User: Which surface of the ubiquinol-cytochrome c reductase iron-sulfur subunit, a protein that passes electrons along in respiration, does this nanobody cover? Here are the two starting sequences, each numbered sequentially.
Target: MADSVKLEEPNTGVEQGRRDFLYIATGAFGALGVGVGVWPLIDQMNPDASVKALASIEVDISTVGEGESLTVNWRGKPVFIRHRTAAEIQASVDTPLSELKDPQTDAERAEKPEWLIMVGVCTHLGCIPLGEAGEYNGWFCPCHNSAYDTAGRIRKGPAPLNMEIPEYEFLSDTKIKIG
Starting nanobody: QVQLQESGGGLVQAGGSLTLSCAVSGLTSSIDVMGWFRQAPGKEREFVAAIRWSDGSAYYTDSVKGRFTISRDNAKNTVFLQMNSLKPEDTAVYYCAAEVSIPLSGGGAILTKRYWGQGTQVTVSS

This is the structural model for those sequences.
């Protein structure tokens, strides 16, 4: 009597139930924690301003000269906005897709060739790359020596993917909306 | 106006050493990163080394690791490149660069601007 029921439940059922409960409790606690933490902020703030500040931002680019970059914070991450030189654009366009580890054309990454907008986070482990650096004169991530080209495409090192292009649109010649 | 002045270049035999320095003047904002680039004849300018101004973290292209050391003197706004065990393929014009962060009014936006020196020639003879 003691172990026929306990043998089938105590080790297999209890251990499986504890693992399942831990996974479910962790997931449920995580979802509740996010909901509880965000809900009071939304209720106490102007929801349109608070939600739009988290979801999207508008950026004035009129002060960004050719060969200069602007960094803004969006969703807790840096976003690089670069006014690319003709040489930088040409270097990207001239690169054959067959040489790329994560193939994308320059046109797929920059709606207007002179404006590169991308999330400035290395796709390896999330370090912040240095601009105008590395073997391809684009971005260089110093944490593990990932080198990106002038369109932010991964060329060398451990990063698996190009730097992310966020959703954005030009509102005018001098303003963009990110997100 | 921000200006970068390199010094310390010259002719040296293979296996020899040189120290480059670069001083920044005319700053109205803070330095974020300084570094060295080089350009051999007929080649594109290539990254050599950089140092983050805030914590002194140093980064090198693979071909110079273990031979070159970048360092800084924060008080003098000066960056140095100690080049040891020089090889003929290190022959180039070496350019200093500074990345300056300029906070823009009315927001969290930071304009980053790169300034270049005029370059100093390093020639390594065999």
């Amino acid at each position: 009597m003691a172990d026929s029921v306990k043998l089938e439940e105590p080790n297999t059922g209890v251990e499986q139930g504890r693992r399942d409960f831990l996974y479910i409790a962790t997931g449920a606690f995580g979802a509740l924690g996010v909901g509880v933490g965000v809900w009071p902020l939304i209720d106490q703030m102007n929801p349109d301003a608070s939600v739009k500040a988290l979801a999207s931002i508008e950026v004035d680019i009129s002060t960004v000269g050719e060969g200069e970059s602007l960094t803004v914070n969006w969703r807790g991450k840096p976003v690089f906005i670069r006014h690319r030189t003709a040489a930088e654009i040409q270097a990207s366009v001239d690169t054959p897709l067959s040489e790329l580890k994560d193939p994308q054309t320059d046109a797929e990454r920059a709606e207007k060739p002179e404006w590169l907008i991308m999330v400035g986070v290395c796709t390896h482990l999330g370090c912040i790359p240095l601009g105008e650096a590395g073997e391809y004169n684009g971005w260089f991530c110093p944490c593990h020596n990932s080198a990106y080209d002038t369109a932010g495409r991964i060329r060398k090192g451990p990063a698996p993917l190009n730097m992310e292009i966020p959703e954005y649109e030009f509102l005018s010649d001098t303003k963009i909306k990110i997100g | 106006q921000v200006q970068l002045q390199e010094s310390g270049g010259g002719l040296v035999q293979a296996g020899g050493s040189l120290t480059l320095s670069c001083a920044v003047s005319g700053l109205t904002s803070s330095i974020d990163v300084m570094g060295w680039f080089r350009q051999a004849p007929g080649k594109e300018r290539e990254f050599v080394a950089a140092i983050r101004w805030s914590d002194g973290s140093a980064y090198y292209t693979d071909s110079v690791k273990g031979r070159f050391t970048i360092s800084r003197d924060n008080a003098k706004n000066t960056v140095f490149l100690q080049m040891n065990s020089l090889k003929p393929e290190d022959t180039a014009v070496y350019y200093c660069a500074a990345e300056v962060s300029i906070p823009l009014s009315g927001g969290g936006a930071i304009l980053t601007k790169r300034y270049w020196g005029q370059g100093t020639q390093v020639t390594v003879s065999s």

Expert: It covers an edge of mixed character. The target's strand residues Glu68 to Asn73 offer backbone for pairing, and the nanobody's CDR3 uses it: isoleucine 110 and threonine 112 make backbone-to-backbone hydrogen bonds with target Thr71 and Ser69. Nearby, target Leu130, Phe140 and Pro142 offer hydrophobic side chains, while target Glu132 and Glu135 bring negative charge. Structures and binding effects alike, however plausible, are computed here, not measured.

User: The first variant carries three mutations: tyrosine 59 to threonine in CDR2, and isoleucine 110 to methionine and arginine 114 to tyrosine in CDR3. Tyr59 packs on target Pro142, Ile110 pairs with Thr71, and Arg114 packs on Glu132 and hydrogen-bonds to the backbone of Gly131 and Glu132. What happens?

Expert: Predicted binding is much weaker, so the starting design remains the incumbent. The model finds no dependable placement for the variant, so there are no new contacts to read. Losing arginine's positive charge beside Glu132 may contribute, but three mutations together can't be separated.

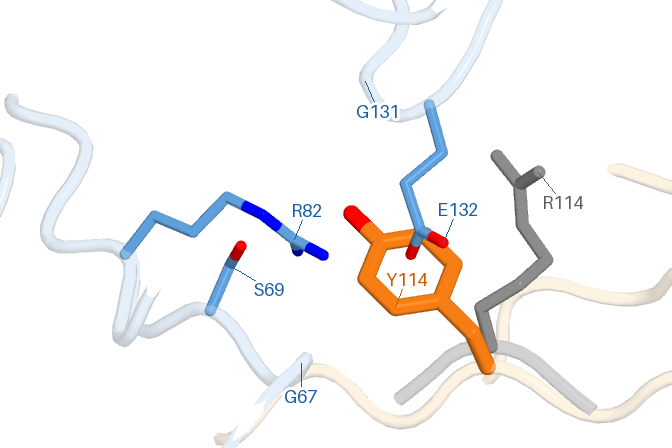
Arginine 114 (gray) to tyrosine (orange), laid onto the earlier design's pose, with target residues including Gly131 and Glu132 in blue. Each close-up shows one of several predicted models, with close polar atoms joined by dashes; a bond that most other predictions lack is treated as absent in the text.

User: Next come valine 33 to isoleucine in CDR1, tyrosine 59 to tryptophan, and leucine 104 to isoleucine in CDR3. Val33 only grazes target Leu130, Tyr59 packs on Pro142, and Leu104 packs on Leu70. Does more bulk help?

Expert: This variant underperforms in silico, and the incumbent stays. All three new side chains keep their old partners, but the pose shifts and alanine 109 loses its packing on target Leu70. The shift may matter; which mutation causes it is unclear.

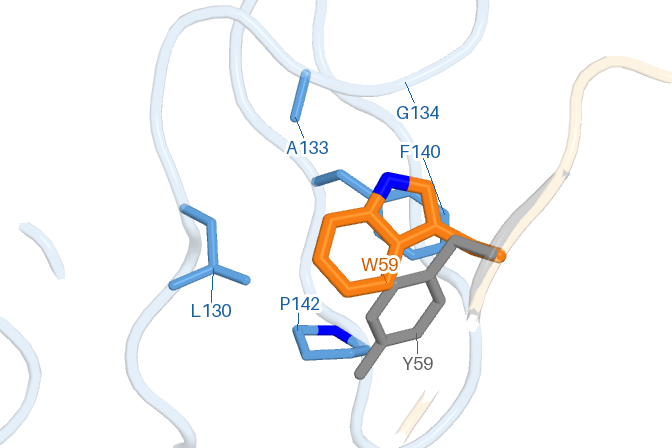
Tyrosine 59 to tryptophan, with the old binder laid onto the new pose, near target Leu130, Phe140 and Pro142.

User: What about arginine 114 to asparagine alone, given the arginine's contacts with Gly131 and Glu132?

Expert: It is predicted to be very harmful, and the incumbent is unchanged. No reliable pose emerges. As this is a single mutation, the loss belongs to position 114: asparagine is polar but shorter and uncharged, which probably suits the acidic Glu132 less well.

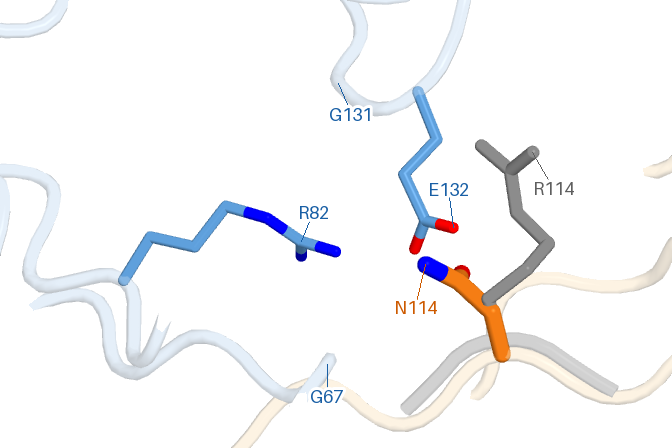
Arginine 114 to asparagine, laid onto the earlier design's pose, near target Gly131 and Glu132.

User: Then does arginine 114 to glutamine, a longer polar side chain in the same place, do better?

Expert: No: computed binding again drops sharply, without a trustworthy pose, and the starting design is still the incumbent. Extra length doesn't rescue a neutral side chain here, which fits the idea that the positive charge matters in this background.

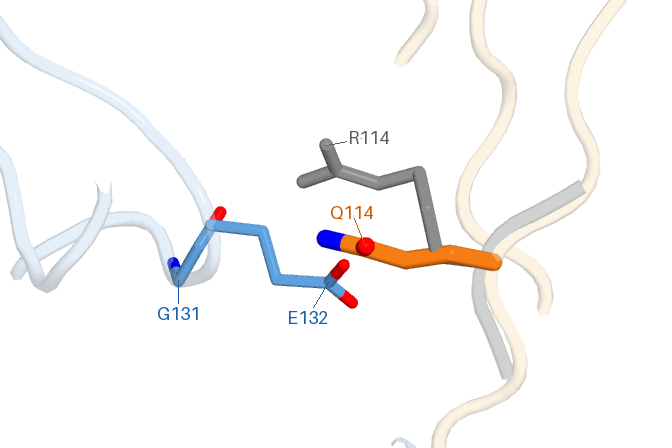
Arginine 114 to glutamine, laid onto the earlier design's pose, near target Gly131 and Glu132.

User: Another variant combines tyrosine 59 to leucine, glutamate 99 to lysine and threonine 112 to tyrosine, the last two in CDR3. Tyr59 packs on Pro142, Glu99 sits near the like-charged Glu132, and Thr112 pairs with Ser69 through its backbone. How does it fare?

Expert: It outperforms the incumbent by a wide margin in silico and replaces it; all three mutations carry forward. Leu59 now packs on target Leu130, Phe140 and Pro142, Lys99 hydrogen-bonds to the backbone of Gly131, and Tyr112 keeps the backbone pairing while packing on Ser69. Arg114 gains a salt bridge with Glu132 but loses its bond to Gly131, and phenylalanine 37 loses its packing on Ala133. Swapping a repelling charge for an attracting one near Glu132 likely helps, though the gain isn't assigned to any single mutation.

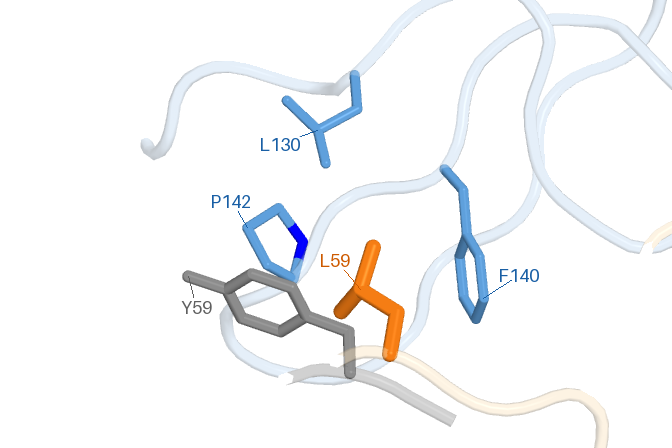
Tyrosine 59 to leucine beside target Leu130, Phe140 and Pro142.

User: On that new incumbent, glycine 107 in CDR3 becomes tyrosine. The glycine has no steady target contact. Is there anything to gain?

Expert: Yes, predicted binding is stronger, and tyrosine 107 joins the incumbent. It packs on target Ile57 and forms a backbone pairing with Asn73, although lysine 113 loses its salt bridge with Glu68. A large aromatic side chain against a hydrophobic isoleucine is a plausible source of the gain.

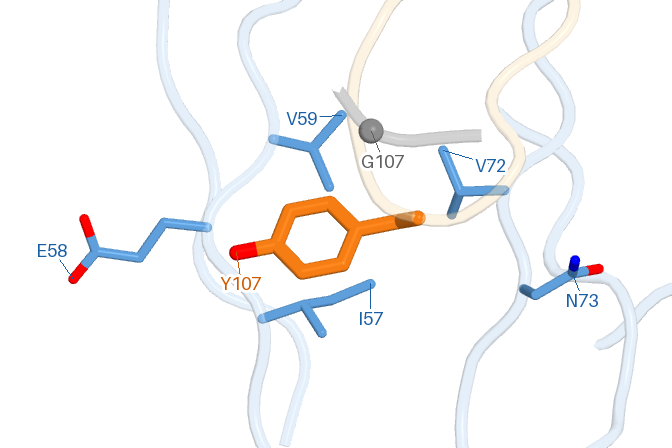
Glycine 107 to tyrosine near target Ile57 and Asn73.

User: Now three CDR3 mutations: lysine 99 to serine, alanine 109 to asparagine and tyrosine 112 to asparagine. Lys99 bonds to the Gly131 backbone, Ala109 lightly touches Leu70, Thr71 and Val72, and Tyr112 pairs with Ser69. Can smaller or more polar groups cope?

Expert: The set is predicted to weaken binding greatly, so the incumbent holds. Ser99 has no steady contact, and although Asn109 packs on Val72, Asn112 adds a bond to Thr71 and Lys113 regains its salt bridge, Leu59 loses Leu130 and Pro142 and phenylalanine 47 loses Phe140. The lost hydrophobic packing probably costs more than the polar gains return, but no one mutation can be blamed.

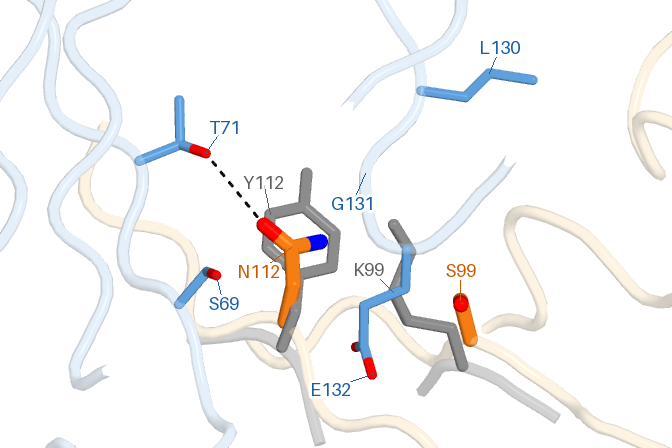
Tyrosine 112 to asparagine and lysine 99 to serine near target Ser69, Thr71 and Gly131.

User: How about aspartate 55 to glycine in CDR2 with arginine 114 to serine? Asp55 has no steady contact, while Arg114 packs on Glu132, forms a salt bridge with it and bonds to its backbone.

Expert: The pair is predicted to be helpful and becomes part of the incumbent. Gly55 still touches nothing steadily, and Ser114 keeps only a hydrogen bond to Glu132. The contacts don't explain the gain, nor which mutation brings it. Lys99 may now supply the positive charge that Arg114 alone provided when asparagine and glutamine failed there.

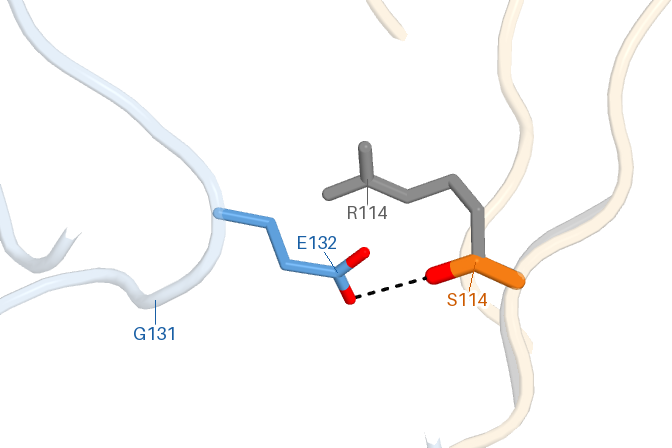
Arginine 114 to serine near target Gly131 and Glu132.

User: Does tyrosine 107 need its hydroxyl? The variant is tyrosine 107 to phenylalanine, replacing a residue that packs on Ile57 and pairs with Asn73.

Expert: Apparently not: the change is predicted to be harmless, with binding about level, and the incumbent keeps its tyrosine. Phe107 retains both contacts, suggesting that the aromatic ring matters more than the hydroxyl.

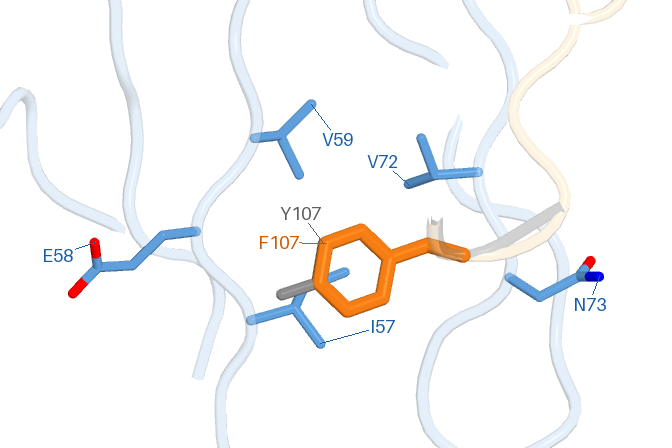
Tyrosine 107 to phenylalanine near target Ile57 and Asn73.

User: And tyrosine 112 to methionine, where the tyrosine pairs with Ser69 through its backbone?

Expert: That is predicted to be very harmful, and the incumbent stays. Met112 keeps the same pairing, yet the pose shifts. The backbone bond alone evidently isn't enough; the loss of the aromatic ring may be what tells.

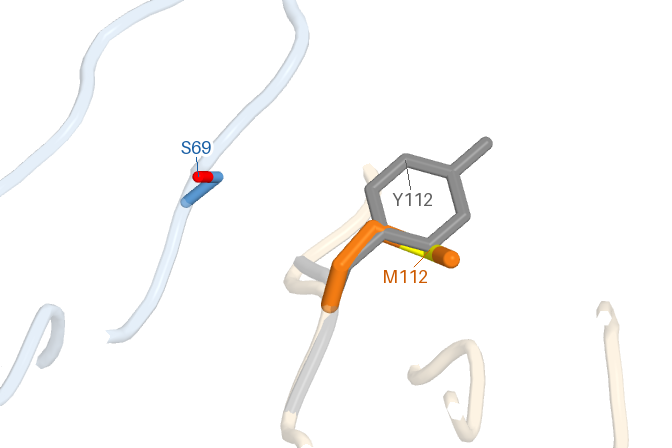
Tyrosine 112 to methionine, with the old binder laid onto the new pose, near target Ser69.

User: Try glycine 108 to threonine with tyrosine 112 to lysine, both in CDR3. Gly108 brushes Thr71 and Asn73, and Tyr112 pairs with Ser69.

Expert: Computed binding falls steeply and no firm pose appears, so the incumbent survives. Lysine, like methionine, lacks tyrosine's ring, but the threonine may share the blame.

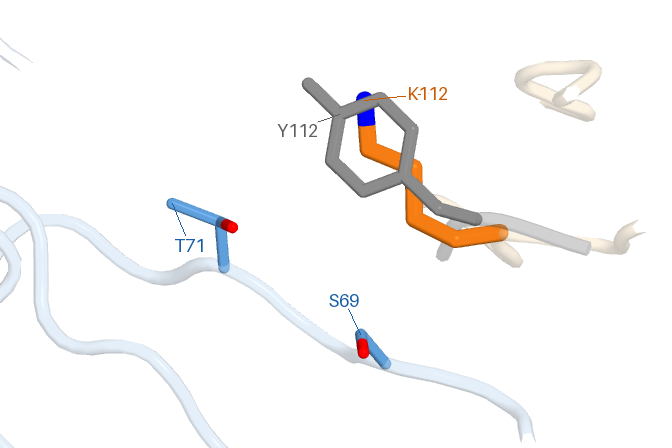
Tyrosine 112 to lysine, laid onto the earlier design's pose, near target Ser69 and Thr71.

User: The next variant has serine 30 to arginine and valine 33 to isoleucine in CDR1, plus tyrosine 107 to histidine. Ser30 has no steady contact, Val33 packs on Leu130, and Tyr107 packs on Ile57 and pairs with Asn73.

Expert: It underperforms the incumbent in silico and is set aside. Arg30 finds no steady partner, Ile33 still packs on Leu130, and His107 keeps its contacts while adding a bond to the Glu58 backbone. Leu59 loses its packing on Leu130. Histidine's greater polarity may suit Ile57 less, but the mutations aren't separated.

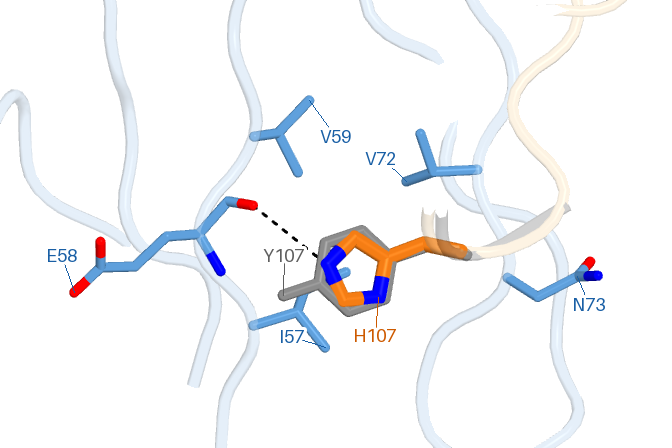
Tyrosine 107 to histidine near target Ile57, Glu58 and Asn73.

User: Is arginine 52 in CDR2, which only skims Leu130, replaceable by leucine?

Expert: Predicted binding is practically unchanged, so the incumbent is retained. Leu52 has no steady contact, and Leu59 again loses its packing on Leu130. Position 52 seems to contribute little, as its slight contact would suggest.

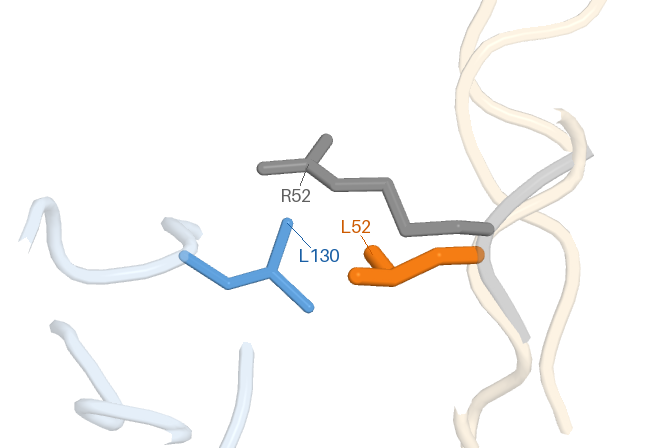
Arginine 52 to leucine near target Leu130.

User: What of alanine 109 to leucine with serine 114 to glycine? Ala109 lightly touches Leu70, Thr71 and Val72; Ser114 bonds to Glu132.

Expert: Together they are predicted to weaken binding severely, with no settled pose, and the incumbent stands. Leucine's bulk or the loss of serine's polar group could be responsible; the pair doesn't say which.

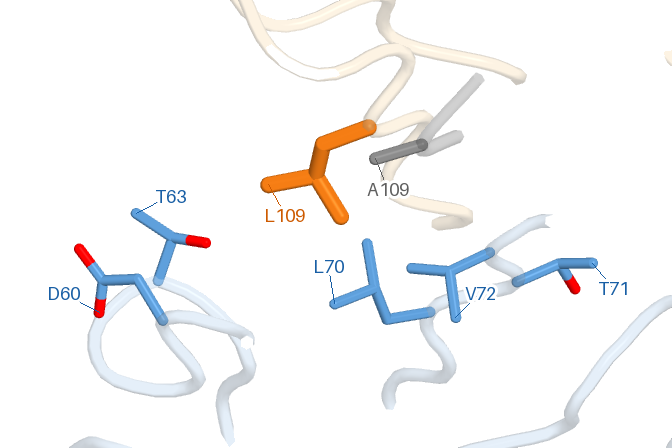
Alanine 109 to leucine, laid onto the earlier design's pose, near target Leu70, Thr71 and Val72.

User: Then arginine 52 to phenylalanine, leucine 59 to valine and leucine 111 to glutamine in CDR3. Arg52 skims Leu130, Leu59 packs on Leu130, Phe140 and Pro142, and Leu111 packs on Val64.

Expert: This variant does far worse in silico, again without a dependable pose, leaving the incumbent in place. Trimming one hydrophobic residue and making another polar plausibly costs packing, though the shares are unknown.

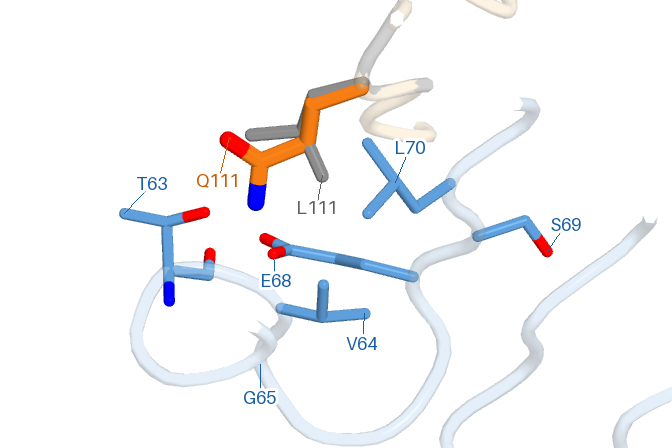
Leucine 111 to glutamine, laid onto the earlier design's pose, near target Val64 and Leu70.

User: Can glycine 108, which brushes Thr71 and Asn73, become histidine?

Expert: The mutation is predicted to weaken binding, and the incumbent remains. His108 makes the same faint contacts, so they don't explain the loss; its larger size may simply fit poorly.

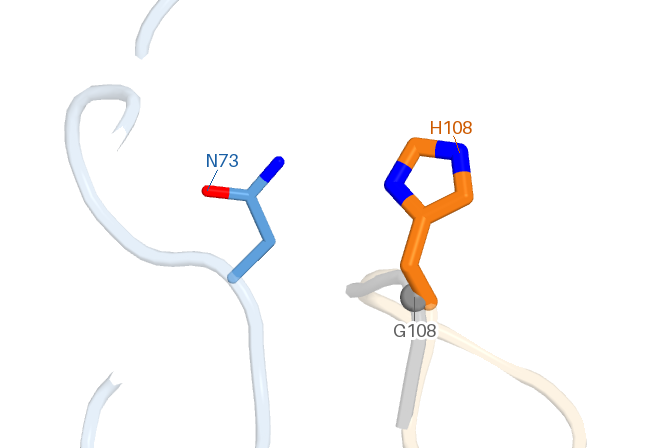
Glycine 108 to histidine, with the old binder laid onto the new pose, near target Asn73.

User: And tyrosine 112 to leucine, keeping a hydrophobic side chain beside Ser69?

Expert: Predicted binding is weaker, and the incumbent is kept. Leu112 preserves the backbone pairing, so the listed contacts don't account for the drop. As with methionine, a hydrophobic but non-aromatic side chain seems a poor substitute.

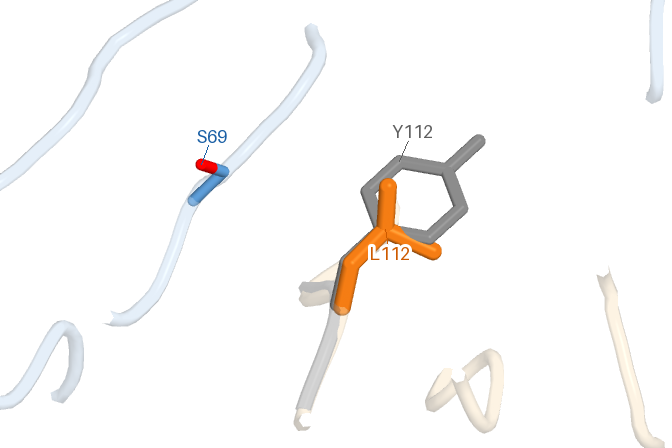
Tyrosine 112 to leucine, with the old binder laid onto the new pose, near target Ser69.

User: Which design stands as the overall best, and what does it teach?

Expert: It is the starting nanobody with leucine 59, lysine 99, tyrosine 112, tyrosine 107, glycine 55 and serine 114, and its predicted binding is far stronger than the start's.
Best design: QVQLQESGGGLVQAGGSLTLSCAVSGLTSSIDVMGWFRQAPGKEREFVAAIRWSGGSALYTDSVKGRFTISRDNAKNTVFLQMNSLKPEDTAVYYCAAKVSIPLSGYGAILYKSYWGQGTQVTVSS

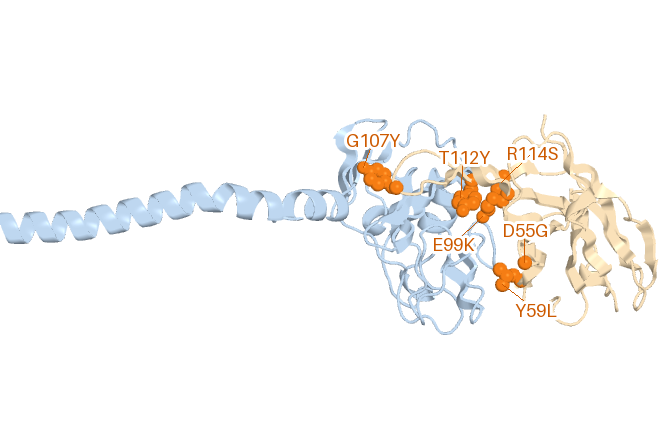
The whole complex, target pale blue and binder pale orange, with the side chains that differ from the start as orange spheres.

User: So what does this target want from a binder?

Expert: The predictions favor a CDR3 that pairs with the target's strand through positions 107, 110 and 112. Position 107 wants an aromatic side chain against Ile57, with tyrosine and phenylalanine equivalent. Position 112 wants tyrosine: methionine and leucine each fail alone, even with the pairing intact. Position 108 is best left as glycine.

Position 59 suits leucine, facing Leu130, Phe140 and Pro142, and position 111 probably wants to stay hydrophobic near Val64, though both were only changed in company. Near Glu132, the predictions favor positive charge over negative: lysine at 99 looks suitable, and serine at 114 is accepted alongside it, whereas neutral replacements of Arg114 fail while Glu99 is present.

Avoid polar swaps in the hydrophobic contacts, and be wary of enlarging alanine 109, a doubt raised only by combined mutations. Above all, a preserved hydrogen bond doesn't guarantee preserved predicted binding.